# Notebook: a two-helix minibinder against a DNA topoisomerase fragment

## Target, starting design and site

The target was a DNA topoisomerase (ATP-hydrolyzing), or possibly a single domain of one. Enzymes of this family change DNA topology by cutting and rejoining strands.

Target sequence: MIQLFVAHRHEVLIRKTKYELQQAEKRAHILEGLIIALNNLDAVIELIRGSRTPEDARNGLINNFNLSEIQAKAILDLRLQKLTGLEMDKN

The binder was a 90-residue minibinder, and its starting sequence served as the first baseline.

Starting binder sequence: EEEEEEEEEEEEEEEERKKIKKILFRRLEKALRAAIPQFRKLRKKKKKLKKKKGEDKEEIELLEDKLEFLILLLKYFAEEYPEIKKVLDQ

Folding the sequences together gives this model.
């Protein structure tokens, strides 16, 4: 009884630690994409400005910079945050 | 013996998280050190172009777009890695 309860608590702790590693890897992946955007600022901005739709911009980022869909989305979401904030804070 | 395997697995996951964080911080620091002169150059160029009575309005808008996006990137990085604020404030 007690040993089964202790084993169950250990299983929960292991799953939490694995979850935290997976979240760290996910954050790292997004950060890597944003670092690529930082290193290629001119090209990234020009691509986004020249794209007619968000989908075209996303596909262009993936193809031209070897980004994942998650990374391209993060770049575009950050850019979209600029547009929303610019409309609110420009005044 | 089973307990030892769980401790080794937990320790390996912790070390992997530390390794991920260390590698990213190095790459981010290198990228930021390269970006600071670029940011200053863009600000100087925008300031110069604004003095020329709107002759280069489209280029000014492009420079503003680049600067604003760079600032958003720096803010994002500073929230994820507060330690980099010392690099940014140089």
């Amino acid at each position: 009884m007690i040993q089964l309860f202790v084993a169950h608590r250990h299983e929960v702790l292991i799953r939490k630690t694995k979850y935290e590693l997976q979240q760290a890897e996910k954050r790292a992946h997004i950060l890597e994409g944003l670092i690529i955007a930082l290193n290629n600022l001119d090209a990234v901005i020009e691509l986004i400005r020249g794209s007619r739709t968000p989908e075209d911009a996303r596909n262009g980022l993936i193809n031209n910079f070897n980004l994942s869909e998650i990374q391209a989305k993060a770049i575009l979401d950050l850019r979209l945050q600029k547009l929303t904030g610019l409309e609110m804070d420009k005044n | 013996e089973e307990e030892e395997e769980e401790e080794e697995e937990e320790e390996e996951e912790e070390e992997e998280r530390k390794k991920i964080k260390k590698i990213l911080f190095r790459r981010l620091e290198k990228a930021l050190r390269a970006a600071i002169p670029q940011f200053r150059k863009l600000r100087k160029k925008k300031k110069k172009l604004k003095k020329k009575k709107g002759e280069d309005k489209e280029e000014i808008e492009l420079l503003e777009d680049k600067l604003e996006f760079l600032i958003l990137l720096l803010k994002y990085f500073a929230e994820e890695y507060p330690e980099i604020k010392k690099v940014l404030d140089q």

The site was mostly helical. One long stretch of the target, from His10 to Arg49, carried a greasy strip that included Leu31, Leu34, Ile35, Leu38, Leu41 and Ile45. Charged residues flanked it: Glu20, Glu25, Glu32 and Asp42 were acidic, while Lys18 and Arg49 were basic. A second helical segment added Ile75, Leu78 and Arg79, with Gln81 and Leu83 in a nearby loop.

The binder met this surface with two helices. Its helix 1 began with a long run of glutamates near target His10 and Lys18, then became greasier towards target Leu38. Its helix 2 laid Phe69, Leu73, Tyr76 and Phe77 against the target's leucines, while Asp65 and Lys66 paired with charges at one end.

Structures and effects alike were computed, not measured: each effect came from comparing how a structure prediction model scored the interfaces. Each round tested a mutation on the current baseline, which changed only when the prediction improved.

## Round 1: Leu72Ala

Leu72Ala, in helix 2 of the binder, was predicted to be neutral, so the baseline stayed as it was. Leu72 had rested against target Leu78, and the smaller alanine still reached that residue. Elsewhere, binder Ala31 lost its contact with target Leu38. The surviving greasy contact may be why trimming the side chain cost so little.

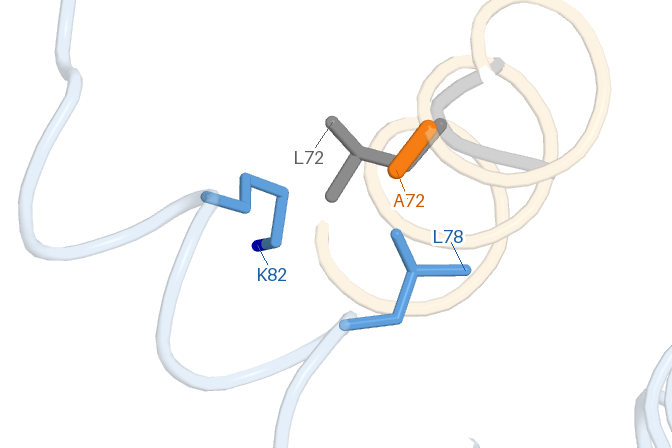
Close-up of Leu72Ala with target residues Leu78 and Lys82 drawn; the old side chain is gray, the new one orange and the target's residues blue. Only one of the repeated predictions is pictured each time, with dashes for its possible hydrogen bonds; the discussion ignores those that don't recur across predictions.

## Round 2: Leu62Glu

The predicted effect of Leu62Glu was negative, and the mutation was not kept. Leu62 sat near the start of helix 2, lying along target Arg49. Glutamate kept only a marginal contact there, even though its charge was opposite to the arginine's. Binder Leu32 gained a contact with target Leu38, but this did not rescue the score. The likely reason is that the lost greasy packing was worth more than the acidic group that replaced it.

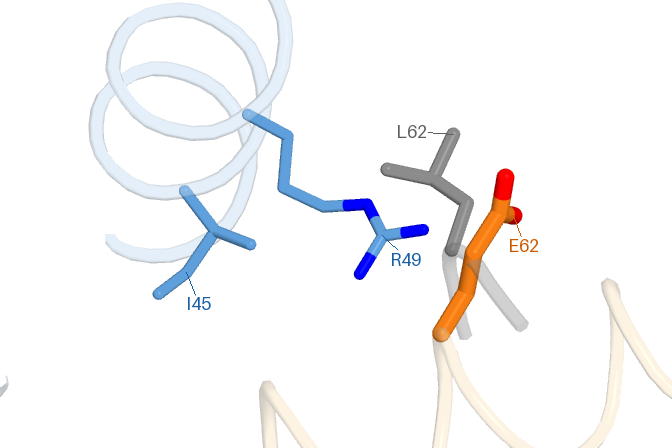
Close-up of Leu62Glu, with target residues Ile45 and Arg49 drawn.

## Round 3: Leu74Tyr

Leu74Tyr was predicted to be beneficial and was carried forward into the baseline. Position 74, in helix 2, had no steady contact with the target as leucine and none as tyrosine. The changes appeared elsewhere: binder Leu32 now touched target Leu38, and binder Lys66 touched target Leu41. Whether those small gains account for the improvement is unclear, because the mutated side chain itself explains nothing at the interface.

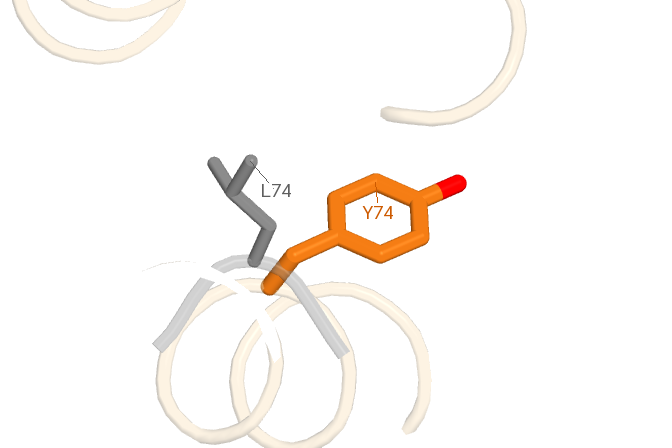
Close-up of Leu74Tyr, where no target residue is close enough to be drawn.

## Round 4: Glu13His

Glu13His was favored by the calculation, and it joined Leu74Tyr in the baseline. In helix 1, Glu13 had lain against target Thr17, Lys18 and Leu21. Histidine held all three of those contacts and added hydrogen bonds to target Thr17 and to the backbone of target Lys18. A plausible reason is that histidine's ring can pack and hydrogen-bond at once, which suits a patch where polar and greasy residues sit side by side.

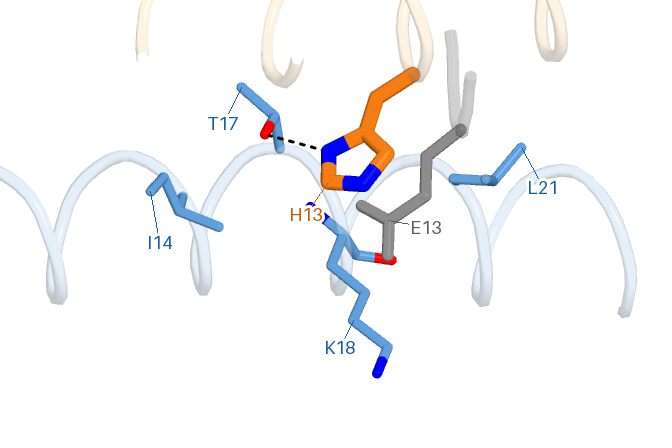
Close-up of Glu13His, with target residues Ile14, Thr17, Lys18 and Leu21 drawn.

## Round 5: Phe69Leu

Phe69Leu was expected to make little difference, and the baseline was left unchanged. Phe69 was a broad contact in the middle of helix 2, reaching target Ala37, Leu41, Ile45, Leu78 and Arg79. Leucine kept only Leu41 and Ile45. Around it, binder Asp65 touched target Arg49, Glu68 formed a salt bridge with target Arg79, and Leu72 also reached Arg79, while Lys66 lost target Leu41. Leucine is smaller than phenylalanine but still greasy, which may have been enough here.

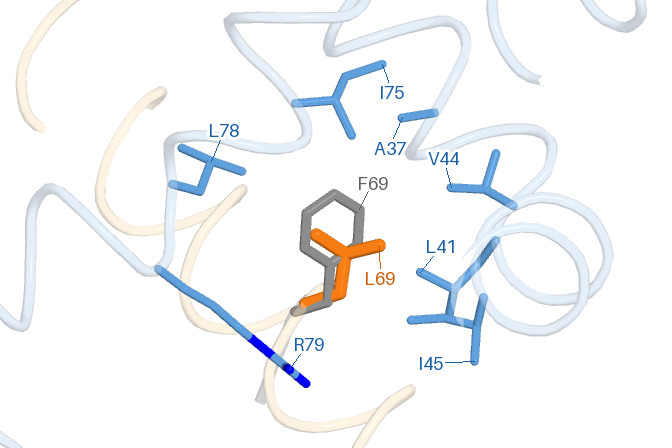
Close-up of Phe69Leu, with target residues Ala37, Leu41, Val44, Ile45, Ile75, Leu78 and Arg79 drawn.

## Round 6: Arg17Thr

The calculation rated Arg17Thr as neutral, and it was not adopted. Arg17, in helix 1, had formed a salt bridge with target Glu20 and had also covered target Leu21 and Ala24. The short, uncharged threonine gave up the salt bridge and only grazed the same three residues. The flat result suggests that this charge pair, though sensible on paper, contributed little to the predicted binding.

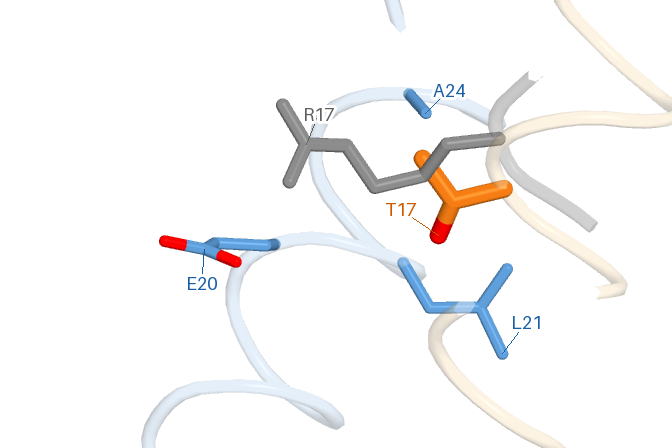
Close-up of Arg17Thr, with target residues Glu20, Leu21 and Ala24 drawn.

## Round 7: Ile20Val

Ile20Val was predicted to be deleterious, and the baseline kept its isoleucine. Ile20 had leaned on target Glu25 from helix 1. Valine lost that contact and had only a marginal one with target Ala28. Two helix 2 residues of the binder, Glu68 and Leu72, each gained a contact with target Lys82, without making up the difference. Valine is slightly smaller than isoleucine, so lost reach is the simplest explanation.

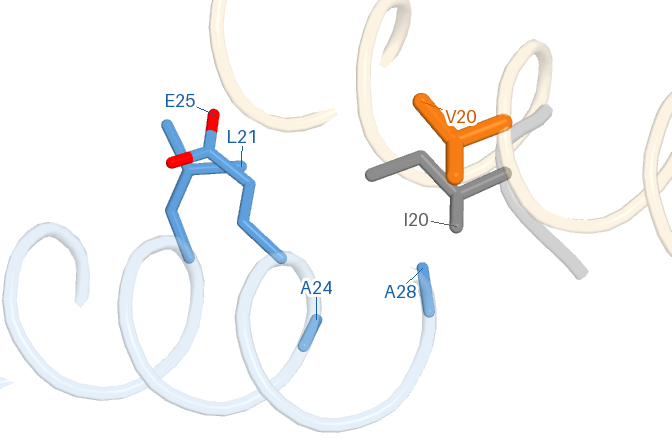
Close-up of Ile20Val, with target residues Leu21, Ala24, Glu25 and Ala28 drawn.

## Round 8: Lys66Ile

Lys66Ile was strongly disfavored by the calculation and was dropped. In the baseline, Lys66 formed a salt bridge with target Asp42 and lay along target Leu41 and Ile45. The model could not place the isoleucine variant reliably, so its new contacts cannot be read. Isoleucine could still offer greasy surface, but it has no charge to pair with Asp42, and that loss is a reasonable suspect.

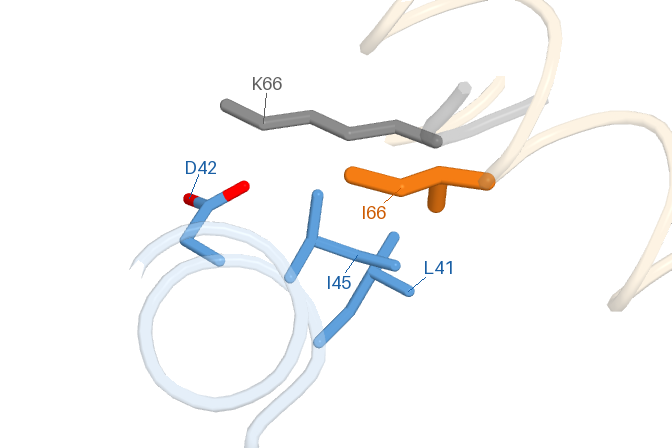
Close-up of Lys66Ile, with the variant laid onto the earlier design's pose and target residues Leu41, Asp42 and Ile45 drawn.

## Round 9: Phe77Leu

Phe77Leu was predicted to be very harmful, and the phenylalanine stayed. Phe77, towards the end of helix 2, had nestled among target Leu31, Leu34 and Ile35. Leucine kept only a faint contact with Leu31. Nearby, binder Phe69 lost target Arg79 and binder Glu80 lost target Leu31, while Tyr76 picked up target Leu78. The smaller, non-aromatic side chain probably left part of this greasy surface uncovered.

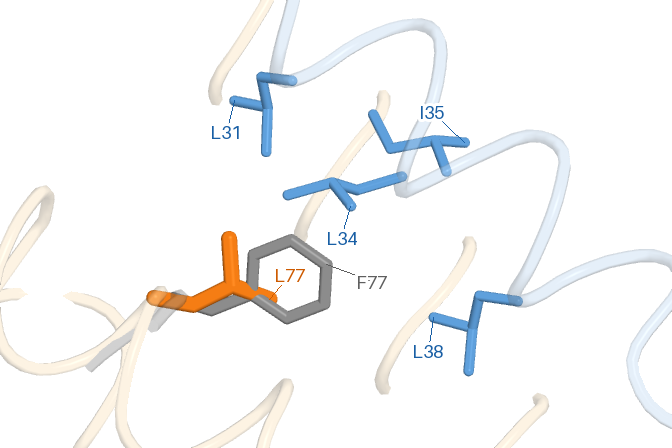
Close-up of Phe77Leu, with target residues Leu31, Leu34, Ile35 and Leu38 drawn.

## Round 10: Glu10Asn

Glu10Asn came out as predicted neutral, leaving the baseline in place. Glu10, near the start of helix 1, had touched target Leu13. Asparagine turned to target Thr17 instead, packing against it and forming a hydrogen bond, and binder Glu68 gained a contact with target Lys82. The new hydrogen bond may simply have offset the lost contact with Leu13.

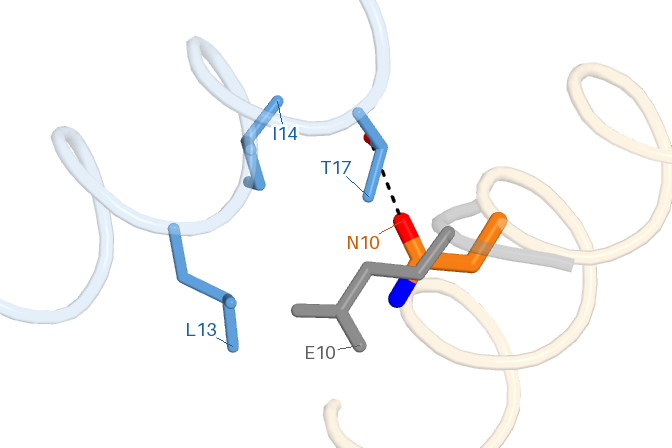
Close-up of Glu10Asn, with target residues Leu13, Ile14 and Thr17 drawn.

## Round 11: Phe69Ser

Phe69Ser was expected to hurt badly, and it was rejected. The baseline phenylalanine spanned target Ala37, Leu41, Ile45, Leu78 and Arg79. Serine had no steady contact with the target, and the whole binder was modelled in a different pose. Serine is small and polar, so it probably could not replace the greasy anchor that leucine had partly preserved at this position.

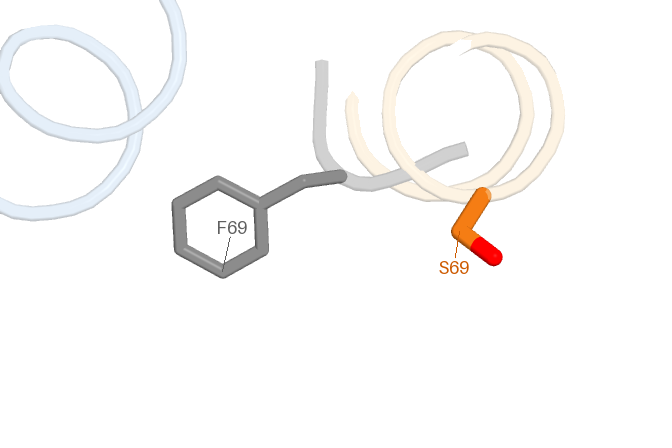
Close-up of Phe69Ser, with the old binder laid onto the new pose and no target residue close enough to be drawn.

## Round 12: Tyr76Pro

The predicted effect of Tyr76Pro was strongly negative, so Tyr76 was retained. That tyrosine had rested on target Leu31 and Leu34 from helix 2. Proline touched nothing steadily, and the pose shifted. Binder Ile20 gained target Leu21 and Ala24, and Ala31 gained target Ile35, but His13 lost both of its hydrogen bonds. Besides removing the aromatic ring, proline tends to disrupt helices, which could account for the shift.

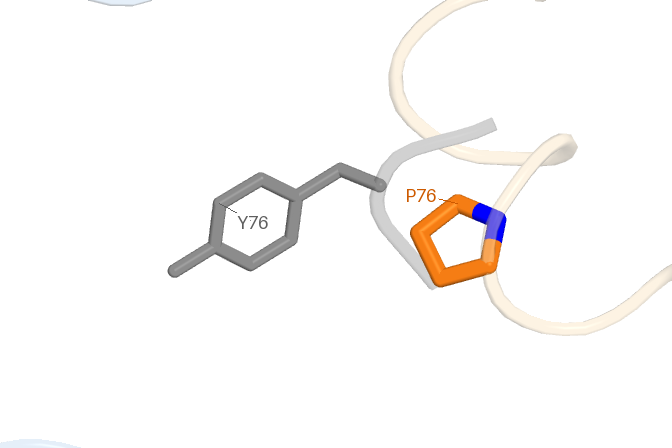
Close-up of Tyr76Pro, with the old binder laid onto the new pose and no target residue close enough to be drawn.

## Round 13: Glu6Lys

Glu6Lys was predicted to be neutral, and the baseline did not change. Glu6, near the tip of helix 1, had hydrogen-bonded to target His10 and lain against His10 and Ile14. Lysine kept the packing, lost the hydrogen bond and formed a salt bridge with target Glu11. Binder Glu7 and Glu10 each picked up a contact with His10, the latter a hydrogen bond. One polar interaction seems to have been traded for another.

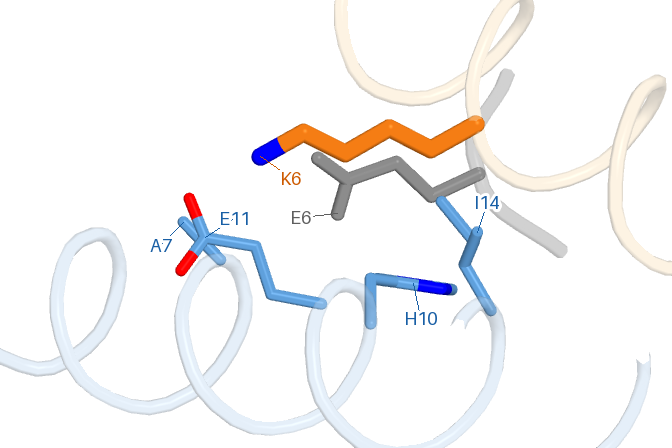
Close-up of Glu6Lys, with the old binder laid onto the new pose and target residues Ala7, His10, Glu11 and Ile14 drawn.

## Round 14: Tyr76Asn

Tyr76Asn was predicted to be severely deleterious and went no further. The tyrosine's contacts with target Leu31 and Leu34 disappeared, asparagine made no steady ones, and the binder was modelled in a different pose. Asparagine is small and polar, a poor substitute for an aromatic ring facing two leucines.

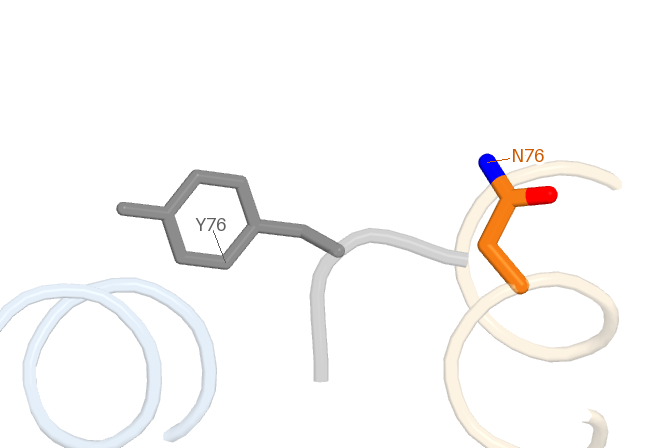
Close-up of Tyr76Asn, with the old binder laid onto the new pose and no target residue close enough to be drawn.

## Round 15: Leu28Phe

Leu28Phe was expected to hurt, and leucine was kept. Leu28, in the middle of helix 1, had sat against target Ile35. Phenylalanine held that contact and added target Leu38, while binder Tyr76 gained target Leu78 and Arg17 lost target Leu21. On balance the contacts do not explain the poorer result. The larger ring may have fitted less comfortably between the helices.

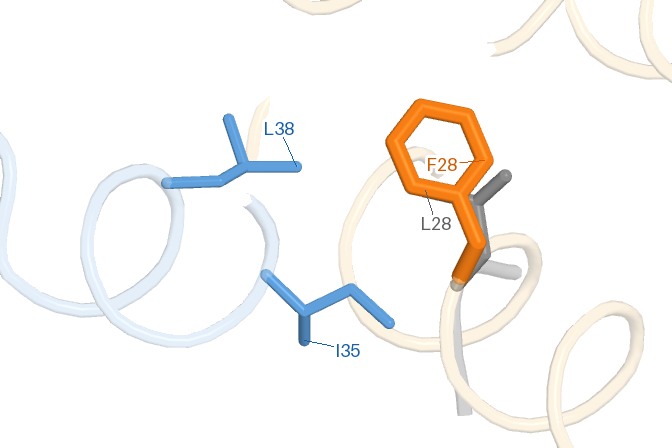
Close-up of Leu28Phe, with target residues Ile35 and Leu38 drawn.

## Round 16: Asp65Asn

Asp65Asn was disfavored by the calculation, and the aspartate remained. Asp65, in helix 2, had formed salt bridges with target Arg49 and Arg79. Asparagine is close in size but uncharged, and it only brushed those arginines and target Ile45. A new contact between binder Tyr76 and target Leu78 did not compensate. The lost negative charge is the most likely cause.

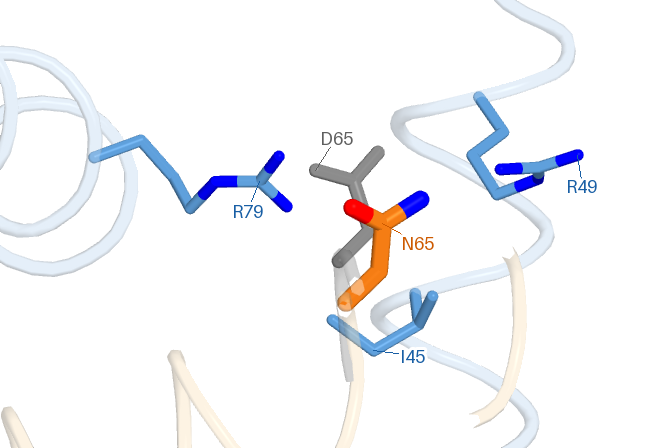
Close-up of Asp65Asn, with target residues Ile45, Arg49 and Arg79 drawn.

## Round 17: Glu61Gln

Glu61Gln was predicted to be harmless but no improvement, so the baseline stood. At the start of helix 2, Glu61 had made only a slight contact with target Arg49, and glutamine did the same. Small rearrangements followed in binder Phe69, Leu72 and Tyr76. Removing a charge probably mattered little because the side chain was hardly engaged to begin with.

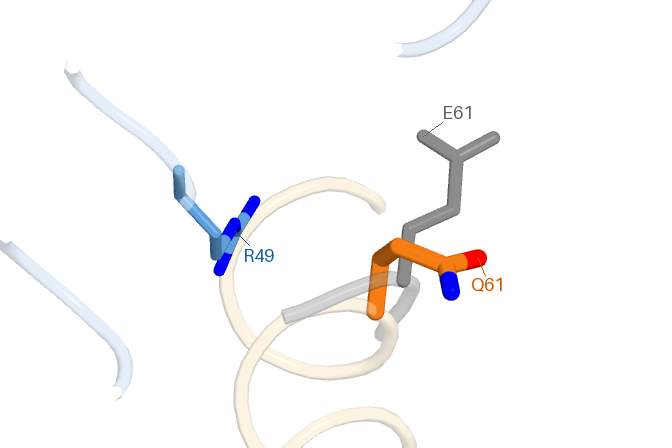
Close-up of Glu61Gln, with target residue Arg49 drawn.

## Round 18: Leu62Ala

Leu62Ala was predicted to be strongly deleterious, and Leu62 was kept. The leucine's packing against target Arg49 shrank to a marginal contact. Alanine is greasy but short, so the result suggests that this position needs bulk as well as greasy character.

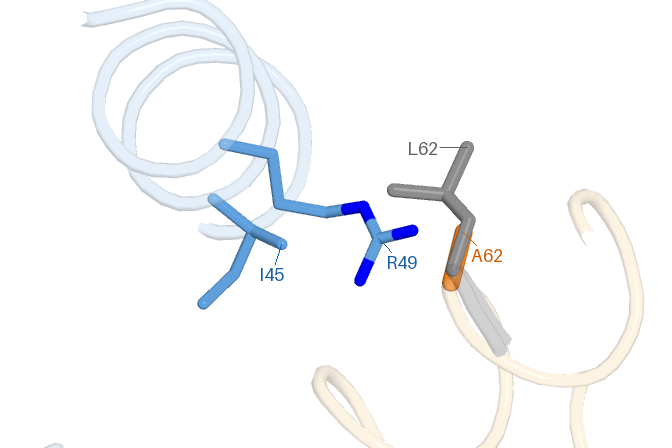
Close-up of Leu62Ala, with target residues Ile45 and Arg49 drawn.

## Round 19: Glu10Leu

Glu10Leu was predicted to be neutral, and it was not carried forward. Leucine kept the contact with target Leu13 and added Ile14 and Thr17, yet the score did not follow. The contacts do not say why; perhaps extra greasy surface counts for little at this end of the helix.

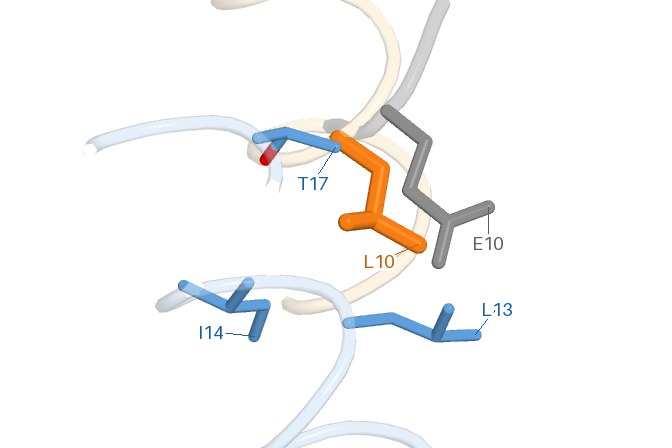
Close-up of Glu10Leu, with target residues Leu13, Ile14 and Thr17 drawn.

## The best design

The best design carried Leu74Tyr + Glu13His, and it was predicted to be far better than the starting binder. Its modelled interface was confident.

Final binder sequence: EEEEEEEEEEEEHEEERKKIKKILFRRLEKALRAAIPQFRKLRKKKKKLKKKKGEDKEEIELLEDKLEFLILLYKYFAEEYPEIKKVLDQ

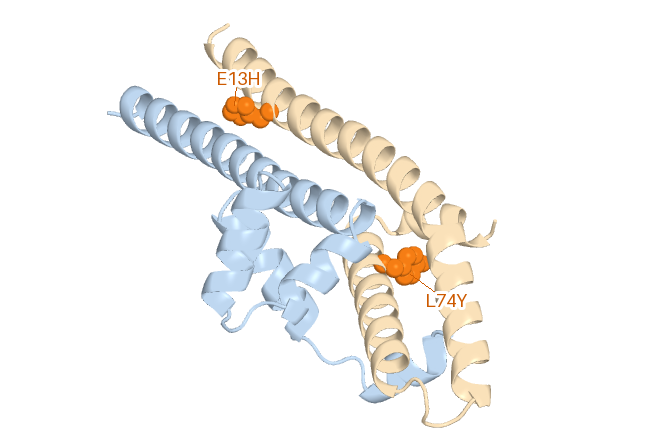
The whole final complex, with the target in pale blue, the binder in pale orange, and the side chains that differ from the start as orange spheres.

## What this target wants from a binder

The predictions favor a binder whose second helix supplies a greasy, largely aromatic face. Position 77 needed phenylalanine against target Leu31, Leu34 and Ile35, as even leucine was costly. Position 76 called for tyrosine over target Leu31 and Leu34; asparagine and proline both failed there, though proline may also have disturbed the helix. Position 69 accepted phenylalanine or leucine but not serine, so greasy bulk seems to matter more there than a ring. Position 62 favored leucine beside target Arg49 over both glutamate and alanine.

Charge mattered where it was well matched. Asp65 facing target Arg49 and Arg79, and Lys66 facing target Asp42, were both worth keeping. A salt bridge was no guarantee of value, however: Arg17 lost its link to target Glu20 at no predicted cost.

On helix 1, the predictions favor histidine at position 13, near target Thr17 and Lys18, and isoleucine and leucine at positions 20 and 28, where a slightly smaller and a larger side chain respectively did worse. Tyrosine at position 74 also helped, for reasons the contacts do not show.

Positions 6, 10, 17, 61 and 72 tolerated the mutations tried, so they look like places to adjust other properties. The things to avoid are small or polar side chains on the greasy face of helix 2, proline within that helix, and the loss of the charges at positions 65 and 66. Extra contacts alone are not a reliable guide, since Leu28Phe and Glu10Leu both gained some without any predicted benefit.